# Swaps in a nanobody against a STAS/SEC14 domain-containing protein

The target was a bacterial STAS/SEC14 domain-containing protein, possibly a single domain of it. Its site combined a helix face with neighboring strands and loops.

Target sequence: MEPVRFEKHKGRDILIVDVASGKDQAEGIAILERGEQVIKAQAPKSVLLVTNVGELRYDVNGVEAMKNYSNAITPYVRASTVLGVGGIKRVILRTITRLTGRNIMPFDDMERAKDWLAAQP

Starting nanobody (VHH), 120 residues: QVQLQESGGGLVQPGGSLRLSCTASESLFSLIQMGWYRQISGKERELVARIVVSTDSTDYSDSVKGRFTITRDNTKNTVYLQMNSLKRGDTAVYYCNALKDTGPPIENIWGQGTQVTVSS

Structure prediction before any mutation:
Amino acid sequence: MEPVRFEKHKGRDILIVDVASGKDQAEGIAILERGEQVIKAQAPKSVLLVTNVGELRYDVNGVEAMKNYSNAITPYVRASTVLGVGGIKRVILRTITRLTGRNIMPFDDMERAKDWLAAQP
Amino acid sequence: QVQLQESGGGLVQPGGSLRLSCTASESLFSLIQMGWYRQISGKERELVARIVVSTDSTDYSDSVKGRFTITRDNTKNTVYLQMNSLKRGDTAVYYCNALKDTGPPIENIWGQGTQVTVSS
């Protein structure tokens, strides 16, 4: 599957940015950048988003990449979910939520994330 | 490299209709989405309509909803913008746009633009 893709789920378009499909940190960051470009081509406040961060390391480069991604996409996102957040990554998620003001819902299952997004107004 | 060839612009009276065409130099199935932007004189380029290739979903700016329709013909690698009930405020250069995933960064492809003028 392509790491950045639209899927129709229960009548809604859901954009998936699957950072976890990257084989290393550099590929994961590149996937975020591709996701950012696709998101910025959408109407304001229209995107129902899943970001799967599973393999992204939370070193300096990984944290900066996620921060830049989250800031850049905020005007285009209607509702957002994240997969692969546990342990230290939850602290980083809380910080990004605070800094951007976005409500980012964590899930551990792709189908539950998509179901929740499809139910948003 | 993907090339986009636009046609169909011109002069039309208020209330009139135009149909824009944009033909891609390769299969639409190699693209993430196609769409139309416009640049009203003195303003920034803005999204008008787009169609996602994989889902066939369409989206429109609020200013054109109900008046404009984006469609595609995969056999001709062509996307259309049907513009009905045109208003003077729709006067702009209209640009075809495509997104292609060739690796980072995503390739953002633009046509040369076609003028649409709504005037009596």
């Amino acid at each position: 599957m392509e790491p950045v893709r639209f899927e129709k789920h229960k009548g809604r378009d859901i954009l998936i940015v699957d950072v976890a499909s990257g084989k290393d940190q550099a590929e994961g960051i590149a996937i975020l950048e591709r996701g950012e470009q696709v998101i910025k081509a959408q109407a304001p406040k229209s995107v129902l988003l899943v970001t799967n961060v599973g393999e992204l390391r939370y070193d300096v480069n990984g944290v900066e990449a996620m921060k830049n991604y989250s800031n850049a996409i905020t005007p285009y996102v209607r509702a957002s979910t994240v997969l692969g957040v546990g342990g230290i990554k939850r602290v980083i998620l809380r910080t990004i939520t605070r800094l951007t003001g976005r409500n980012i819902m964590p899930f551990d299952d792709m189908e539950r994330a998509k179901d929740w997004l499809a139910a948003q107004p | 490299q993907v090339q986009l060839q636009e046609s169909g612009g011109g002069l039309v009276q208020p209330g009139g209709s135009l149909r824009l065409s944009c033909t891609a130099s390769e299969s639409l199935f190699s693209l993430i989405q196609m769409g139309w932007y416009r640049q009203i004189s003195g303003k920034e380029r803005e999204l008008v309509a787009r169609i996602v290739v994989s889902t066939d979903s369409t989206d429109y700016s609020d200013s054109v909803k109900g008046r404009f329709t984006i469609t595609r013909d995969n056999t001709k690698n062509t996307v259309y913008l049907q513009m009905n009930s045109l208003k003077r405020g729709d006067t702009a250069v209209y640009y075809c746009n495509a997104l292609k995933d060739t690796g980072p960064p995503i390739e953002n492809i633009w046509g040369q633009g076609t003028q649409v003028t709504v005037s009596s």

Numbering ran sequentially along each chain, without an antibody scheme. All structures and binding effects here were computed, not measured.

On the strand side, binder Ile32, Val52 and Thr55 initially lay against target Phe6, while Thr55 and Ser57 hydrogen-bonded to target Lys8 and Asp13. Binder Gln33 and Arg50 bonded to target Gln42, and CDR3 covered the target helix from Arg34 to Ala41. Each trial began from the best design so far, called the current lead, and every swap was in the binder.

## Trial 1: Tryptophan in place of Gly103

Tryptophan in place of Gly103 reduced predicted target engagement relative to the starting design, which remained the lead. This CDR3 glycine had only grazed target Arg34, and the variant had no reliable pose. The loop may have needed glycine's smallness or flexibility.

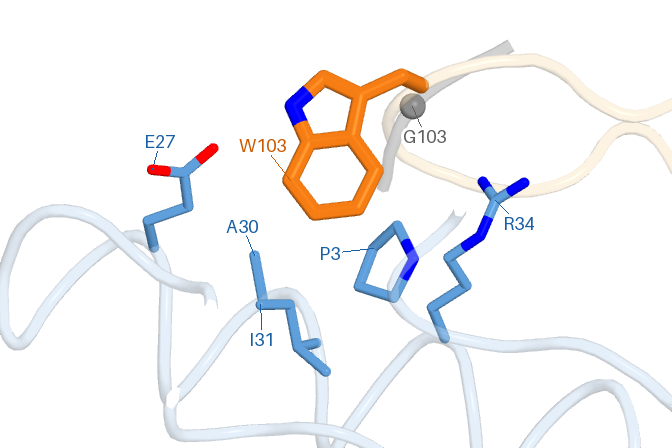
Tryptophan (orange) in place of binder Gly103 (gray), with target residues including Glu27, Ile31 and Arg34 in blue. In every panel, a dashed line is a polar contact in that particular model; the description keeps to bonds found in a majority of the models.

## Trial 2: Phenylalanine in place of Arg50, leucine in place of Asp101

With phenylalanine at CDR2 position 50 and leucine at CDR3 position 101, predicted binding trailed the current lead's by far. Arg50 had hydrogen-bonded to target Gln42, and Asp101 had formed a salt bridge with target Arg34. Nonpolar replacements could do neither, perhaps explaining why the discarded variant could not be placed reliably.

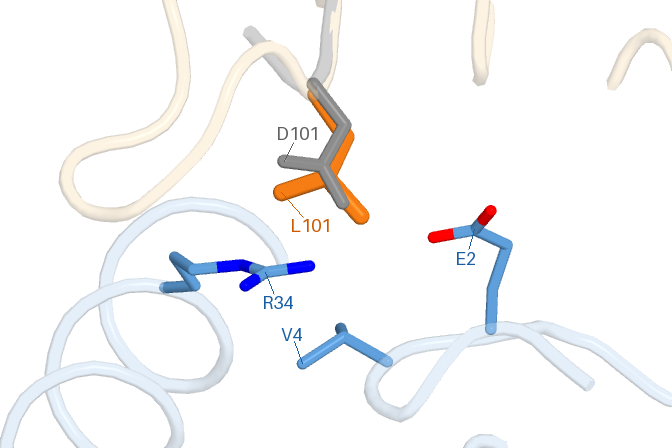
Leucine in place of binder Asp101, overlaid on the earlier pose beside target Glu2, Val4 and Arg34.

## Trial 3: Leucine in place of Val52

Leucine in place of Val52 was predicted to enhance affinity and entered the lead. The longer CDR2 side chain kept valine's contact with target Phe6 and also reached Asp13. That added reach apparently outweighed binder Thr55's loss of packing against target Asp13 and of its backbone hydrogen bond to Lys8.

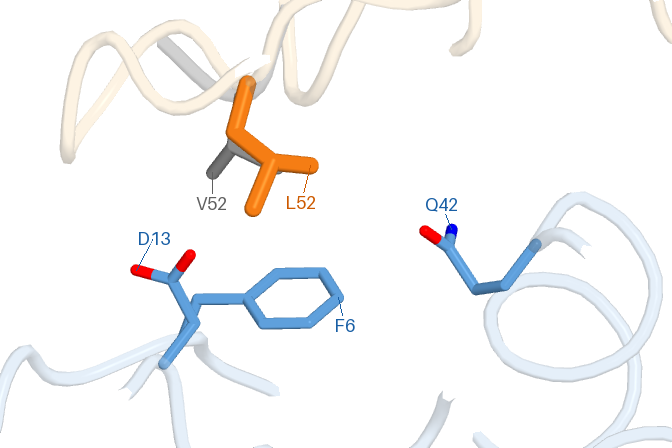
Leucine in place of binder Val52, with target Phe6, Asp13 and Gln42.

## Trial 4: Asparagine in place of Thr55, arginine in place of Ile106

With asparagine at CDR2 position 55 and arginine at CDR3 position 106, modelled binding was far worse than the current lead's, and both were dropped. Thr55 had touched target Lys8 and bonded to Asp13, while Ile106 had rested against target Arg34 and Gln37. No dependable pose emerged. Repulsion between the new arginine and target Arg34 was one possible cause.

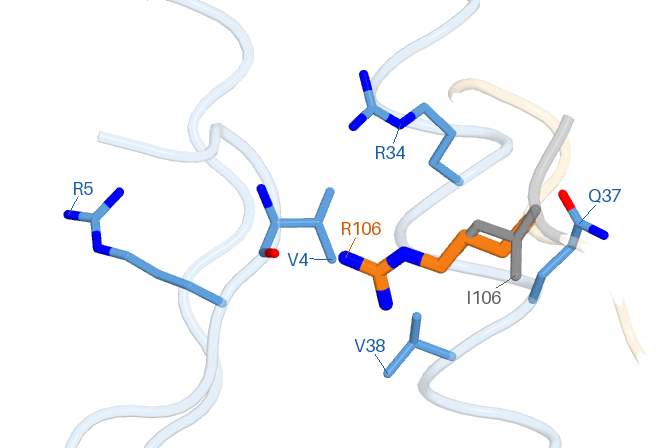
Arginine in place of binder Ile106, overlaid on the earlier pose beside target Arg34, Gln37 and Val38.

## Trial 5: Leucine in place of Ser57, serine in place of Asp101

Leucine at CDR2 position 57 and serine at 101 sharply reduced predicted engagement, leaving the lead unchanged. Leucine lacked the hydroxyl that had bonded to target Lys8 and Asp13, and serine lacked the charge that had paired with target Arg34. Either loss could have left the pose as uncertain as it was.

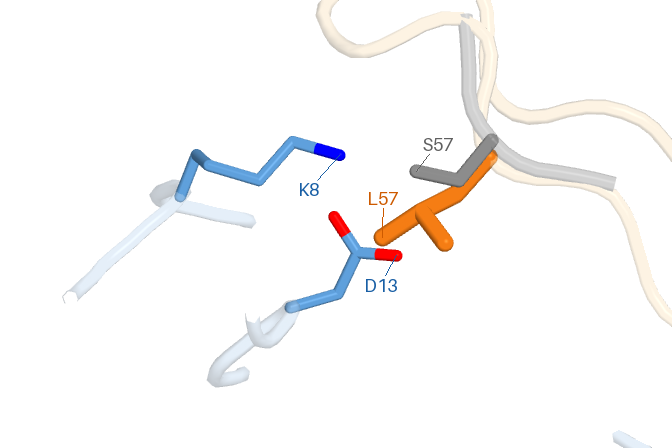
Leucine in place of binder Ser57, overlaid on the earlier pose beside target Lys8 and Asp13.

## Trial 6: Tyrosines in place of Leu52 and Asp101

Computed binding with tyrosines at 52 and 101 fell far behind the current lead's, and neither was kept. Leu52 had fitted against target Phe6 and Asp13, and Asp101 had paired with target Arg34. The variant's placement was unresolved, so crowding by the rings and the lost charge remained conjectures.

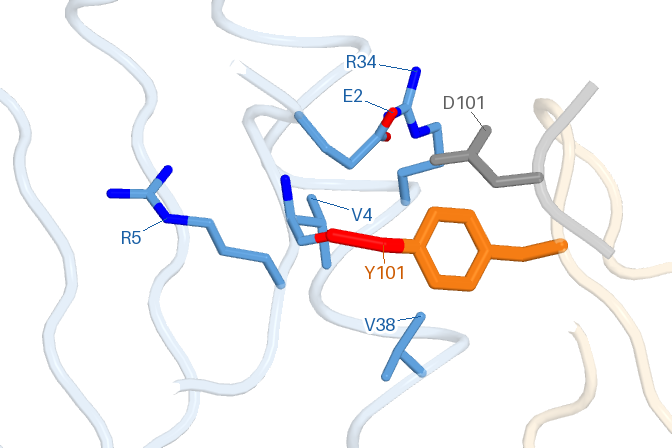
Tyrosine in place of binder Asp101, with target Glu2, Val4, Arg34 and Val38.

## Trial 7: Leucine in place of Arg50, isoleucine in place of Leu99

Leucine at 50 with isoleucine at CDR3 position 99 was predicted to be strongly affinity-reducing and was set aside. Leucine could not replace arginine's hydrogen bond to target Gln42. Isoleucine, branching nearer the backbone, may also have fitted target Ala41 less well, though no trustworthy pose showed this.

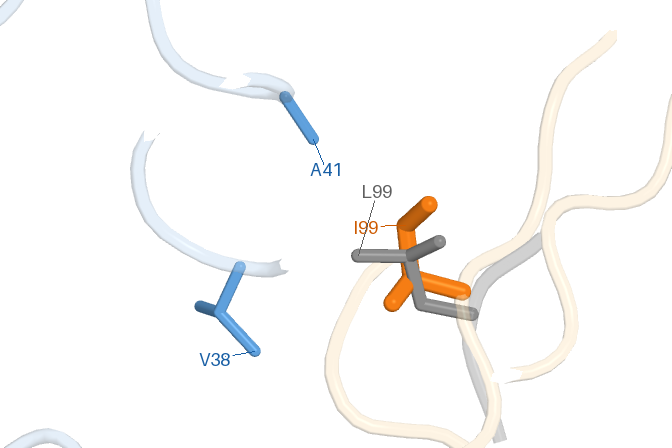
Isoleucine in place of binder Leu99, with target Val38 and Ala41.

## Trial 8: Valine in place of Ser57, glutamine in place of Ile106

With valine at 57 and glutamine at 106, expected binding was far worse, so the current lead stood. Valine could not reproduce serine's bonds to target Lys8 and Asp13, and glutamine put a polar group where isoleucine had met the target helix. Both plausibly contributed, but the binder's position was unclear.

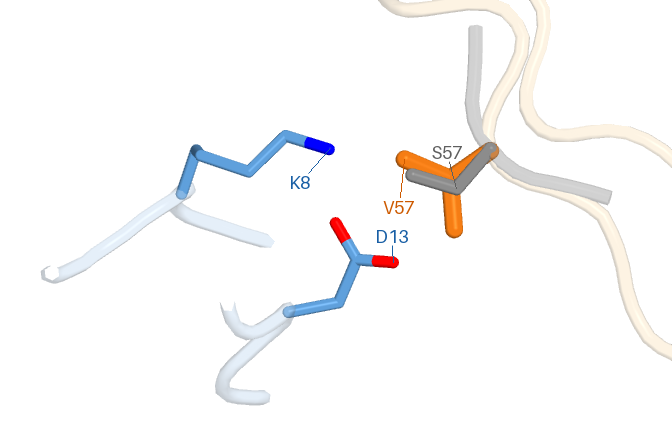
Valine in place of binder Ser57, overlaid on the earlier pose beside target Lys8 and Asp13.

## Trial 9: Leucine in place of Ser54, arginine in place of Ser57

Leucine at 54 and arginine at 57, both in CDR2, greatly lowered modelled engagement and were dropped. Ser54 had only brushed target Phe6, whereas Ser57 had bonded to target Lys8 and Asp13. No convincing pose was found, perhaps because the larger side chains crowded the target strands.

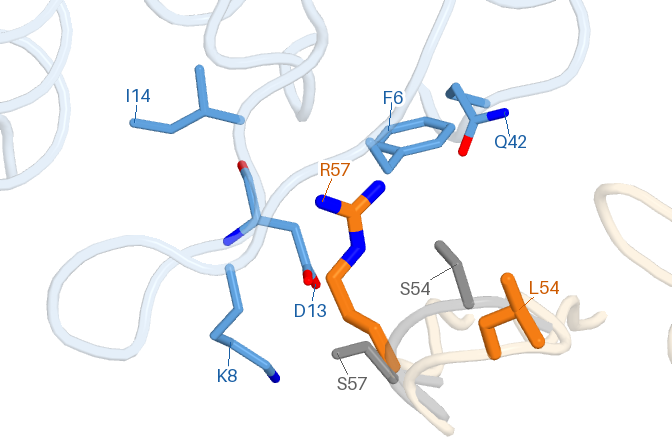
Leucine and arginine in place of binder Ser54 and Ser57, overlaid on the earlier pose beside target Phe6, Lys8 and Asp13.

## Trial 10: Histidine in place of Gln33, lysine in place of Pro105

With histidine at CDR1 position 33 and lysine at CDR3 position 105, predicted binding surpassed the current lead's, and both were carried forward. His33 kept the hydrogen bond to target Gln42 but lost glutamine's bond to the target Ala41 backbone. Lys105 skimmed target Arg34 and Gln37, much as proline had skimmed Gln37.

Elsewhere, binder Ile32 regained contact with target Phe6, binder Gly103 gained a backbone hydrogen bond to target Arg34, and framework Leu47 left target Ala43. The loops may have settled more favorably, but neither swap could be credited alone.

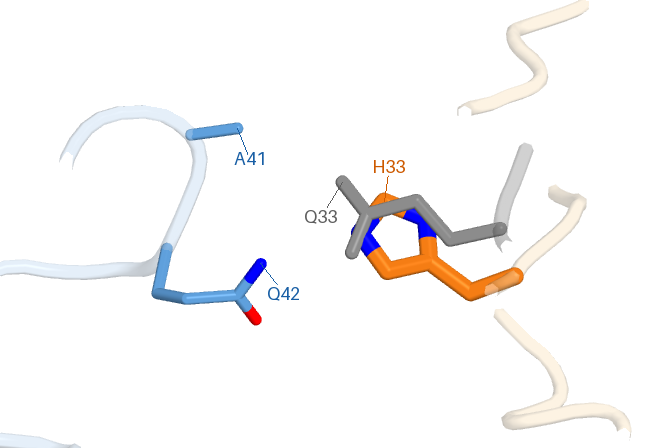
Histidine in place of binder Gln33, with target Ala41 and Gln42.

## Trial 11: Leucine in place of His33

Leucine in place of His33 was computed to be strongly affinity-reducing, so histidine stayed. Leucine could not hydrogen-bond to target Gln42, and the pose became unreliable. Since glutamine and histidine had both made that bond, this lone swap suggested a need for a polar side chain.

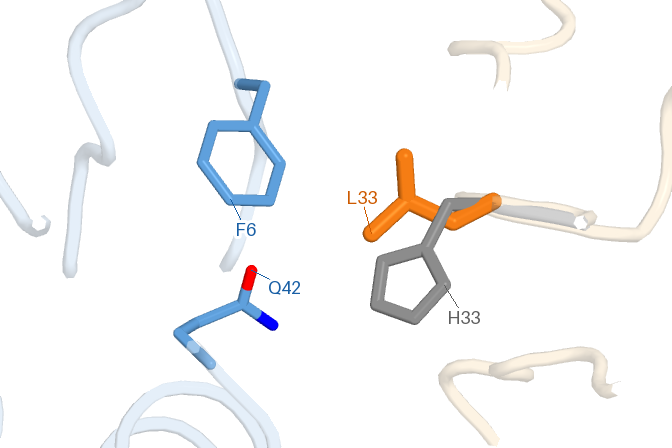
Leucine in place of binder His33, overlaid on the earlier pose beside target Phe6 and Gln42.

## Trial 12: Leucine in place of Ile106

Predicted binding with leucine in place of Ile106 was far worse than the current lead's, and isoleucine was retained. It had nestled against target Arg34, Gln37 and Val38, with a backbone hydrogen bond to Gln37. Its similarly hydrophobic isomer gave no dependable pose, suggesting that shape mattered here.

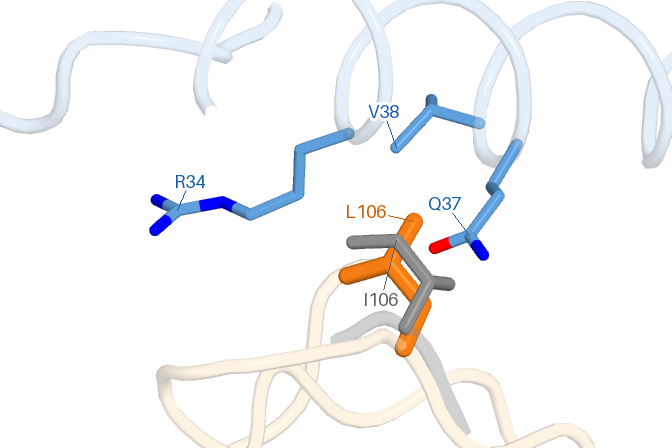
Leucine in place of binder Ile106, with target Arg34, Gln37 and Val38.

## Trial 13: Phenylalanine in place of Leu99, serine in place of Asn108

Phenylalanine at 99 and serine at 108, both in CDR3, sharply reduced computed engagement and were not kept. Leu99 had lain against target Val38 and Ala41, while Asn108 had scarcely reached Ala41. An oversized ring seemed the likelier cause, but the pose was uncertain and neither swap was tried alone.

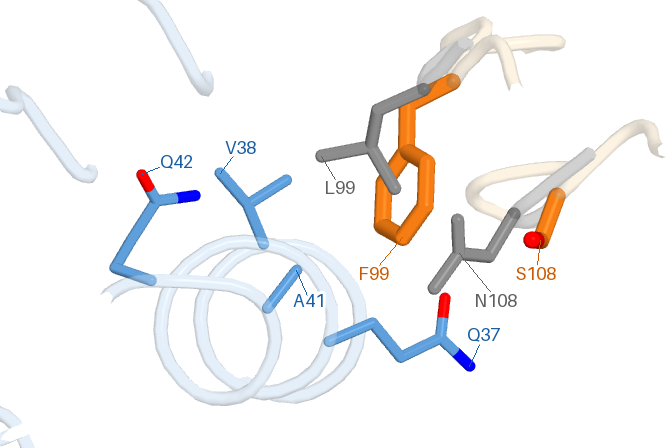
Phenylalanine and serine in place of binder Leu99 and Asn108, with target Gln37, Val38, Ala41 and Gln42.

## Trial 14: Glutamate in place of Thr55, glutamine in place of Ile106

With glutamate at 55 and glutamine at 106, modelled binding lagged far behind that of the current lead, which stood. Thr55 had lain along target Phe6, Glu7 and Lys8 and bonded to Asp13. Glutamate may have been repelled by those acidic neighbors, while glutamine may have disturbed the helix packing. The variant had no clear placement.

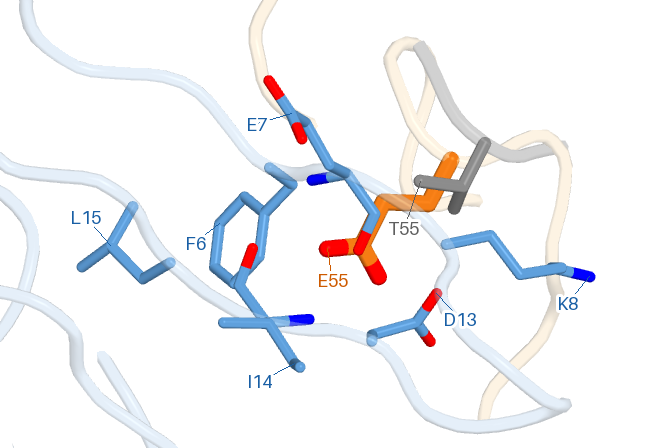
Glutamate in place of binder Thr55, overlaid on the earlier pose beside target Phe6, Glu7, Lys8 and Asp13.

## Trial 15: Valine in place of Leu52, glutamine in place of Glu107

Valine at 52 with glutamine at CDR3 position 107 was predicted to enhance affinity, and the pair entered the lead. The restored valine kept contact with target Phe6 but gave up Asp13. Neither residue at 107 touched the target steadily. The contacts did not explain the gain, and the swaps' contributions could not be separated.

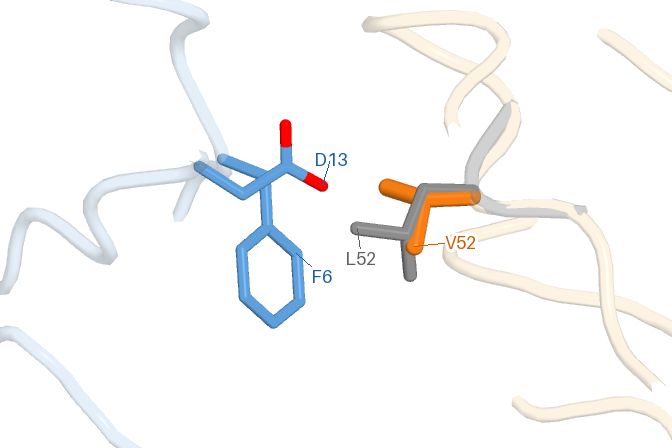
Valine in place of binder Leu52, with target Phe6 and Asp13.

## Trial 16: Glutamine in place of Ile106

Expected binding with glutamine in place of Ile106 was far worse than the current lead's, so isoleucine stayed. Previously tried only in pairs, this swap sufficed to leave the pose unresolved. A flexible amide probably substituted poorly for isoleucine's compact fit against target Arg34, Gln37 and Val38.

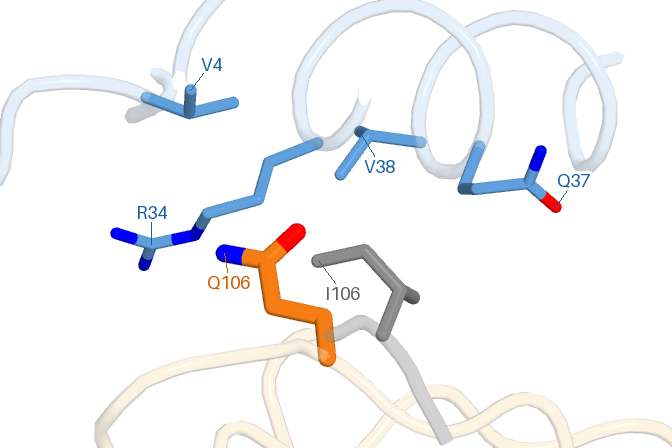
Glutamine in place of binder Ile106, with target Val4, Arg34, Gln37 and Val38.

## Trial 17: Arginine in place of Ser57, methionine in place of Leu99

Arginine at 57 and methionine at 99 greatly reduced predicted engagement and were discarded. Met99 preserved contact with target Val38 and Ala41, and Arg57 formed a salt bridge with target Asp13 and a hydrogen bond to Gln42. However, the pose shifted, serine's bond to target Lys8 vanished, and binder Arg50 lost its bond to Gln42. The new contacts apparently did not repay that disruption.

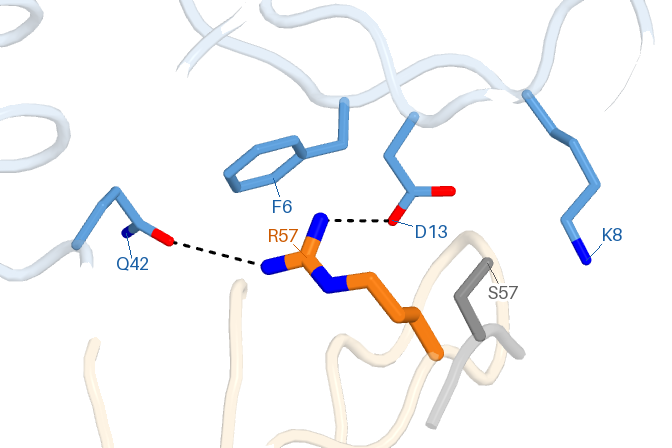
Arginine in place of binder Ser57, with target Phe6, Lys8, Asp13 and Gln42.

## The resulting design

The best design came from trial 15 and was predicted to bind far better than the start. It carried His33, Lys105 and Gln107, with position 52 back at valine.

Final sequence: QVQLQESGGGLVQPGGSLRLSCTASESLFSLIHMGWYRQISGKERELVARIVVSTDSTDYSDSVKGRFTITRDNTKNTVYLQMNSLKRGDTAVYYCNALKDTGPKIQNIWGQGTQVTVSS

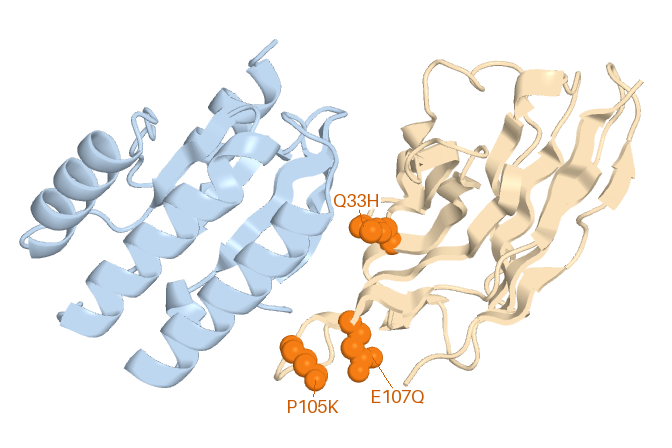
The final complex, with the target pale blue, the binder pale orange and side chains differing from the start as orange spheres.

## What this target wanted from a binder

Along the target helix, the predictions favored aliphatic side chains of particular shapes: binder Ile106 against target Arg34, Gln37 and Val38, and binder Leu99 against target Val38 and Ala41. Target Arg34 also took a salt bridge from binder Asp101, despite target Glu2 nearby, and a backbone bond from binder Gly103.

On the strand side, they favored modest hydrophobic residues at binder positions 32 and 52 against target Phe6. Small hydroxyl residues at 54, 55 and 57 supplied hydrogen bonds to the target's Phe6 backbone, Lys8 and Asp13. Target Gln42 was best served by polar partners, binder His33 and Arg50.

Single swaps gave the clearest predicted warnings: tryptophan at 103, leucine at 33, and glutamine or even leucine at 106. Paired swaps argued, less conclusively, against removing the charges at 50 and 101, replacing Thr55 or Leu99, and enlarging Ser57.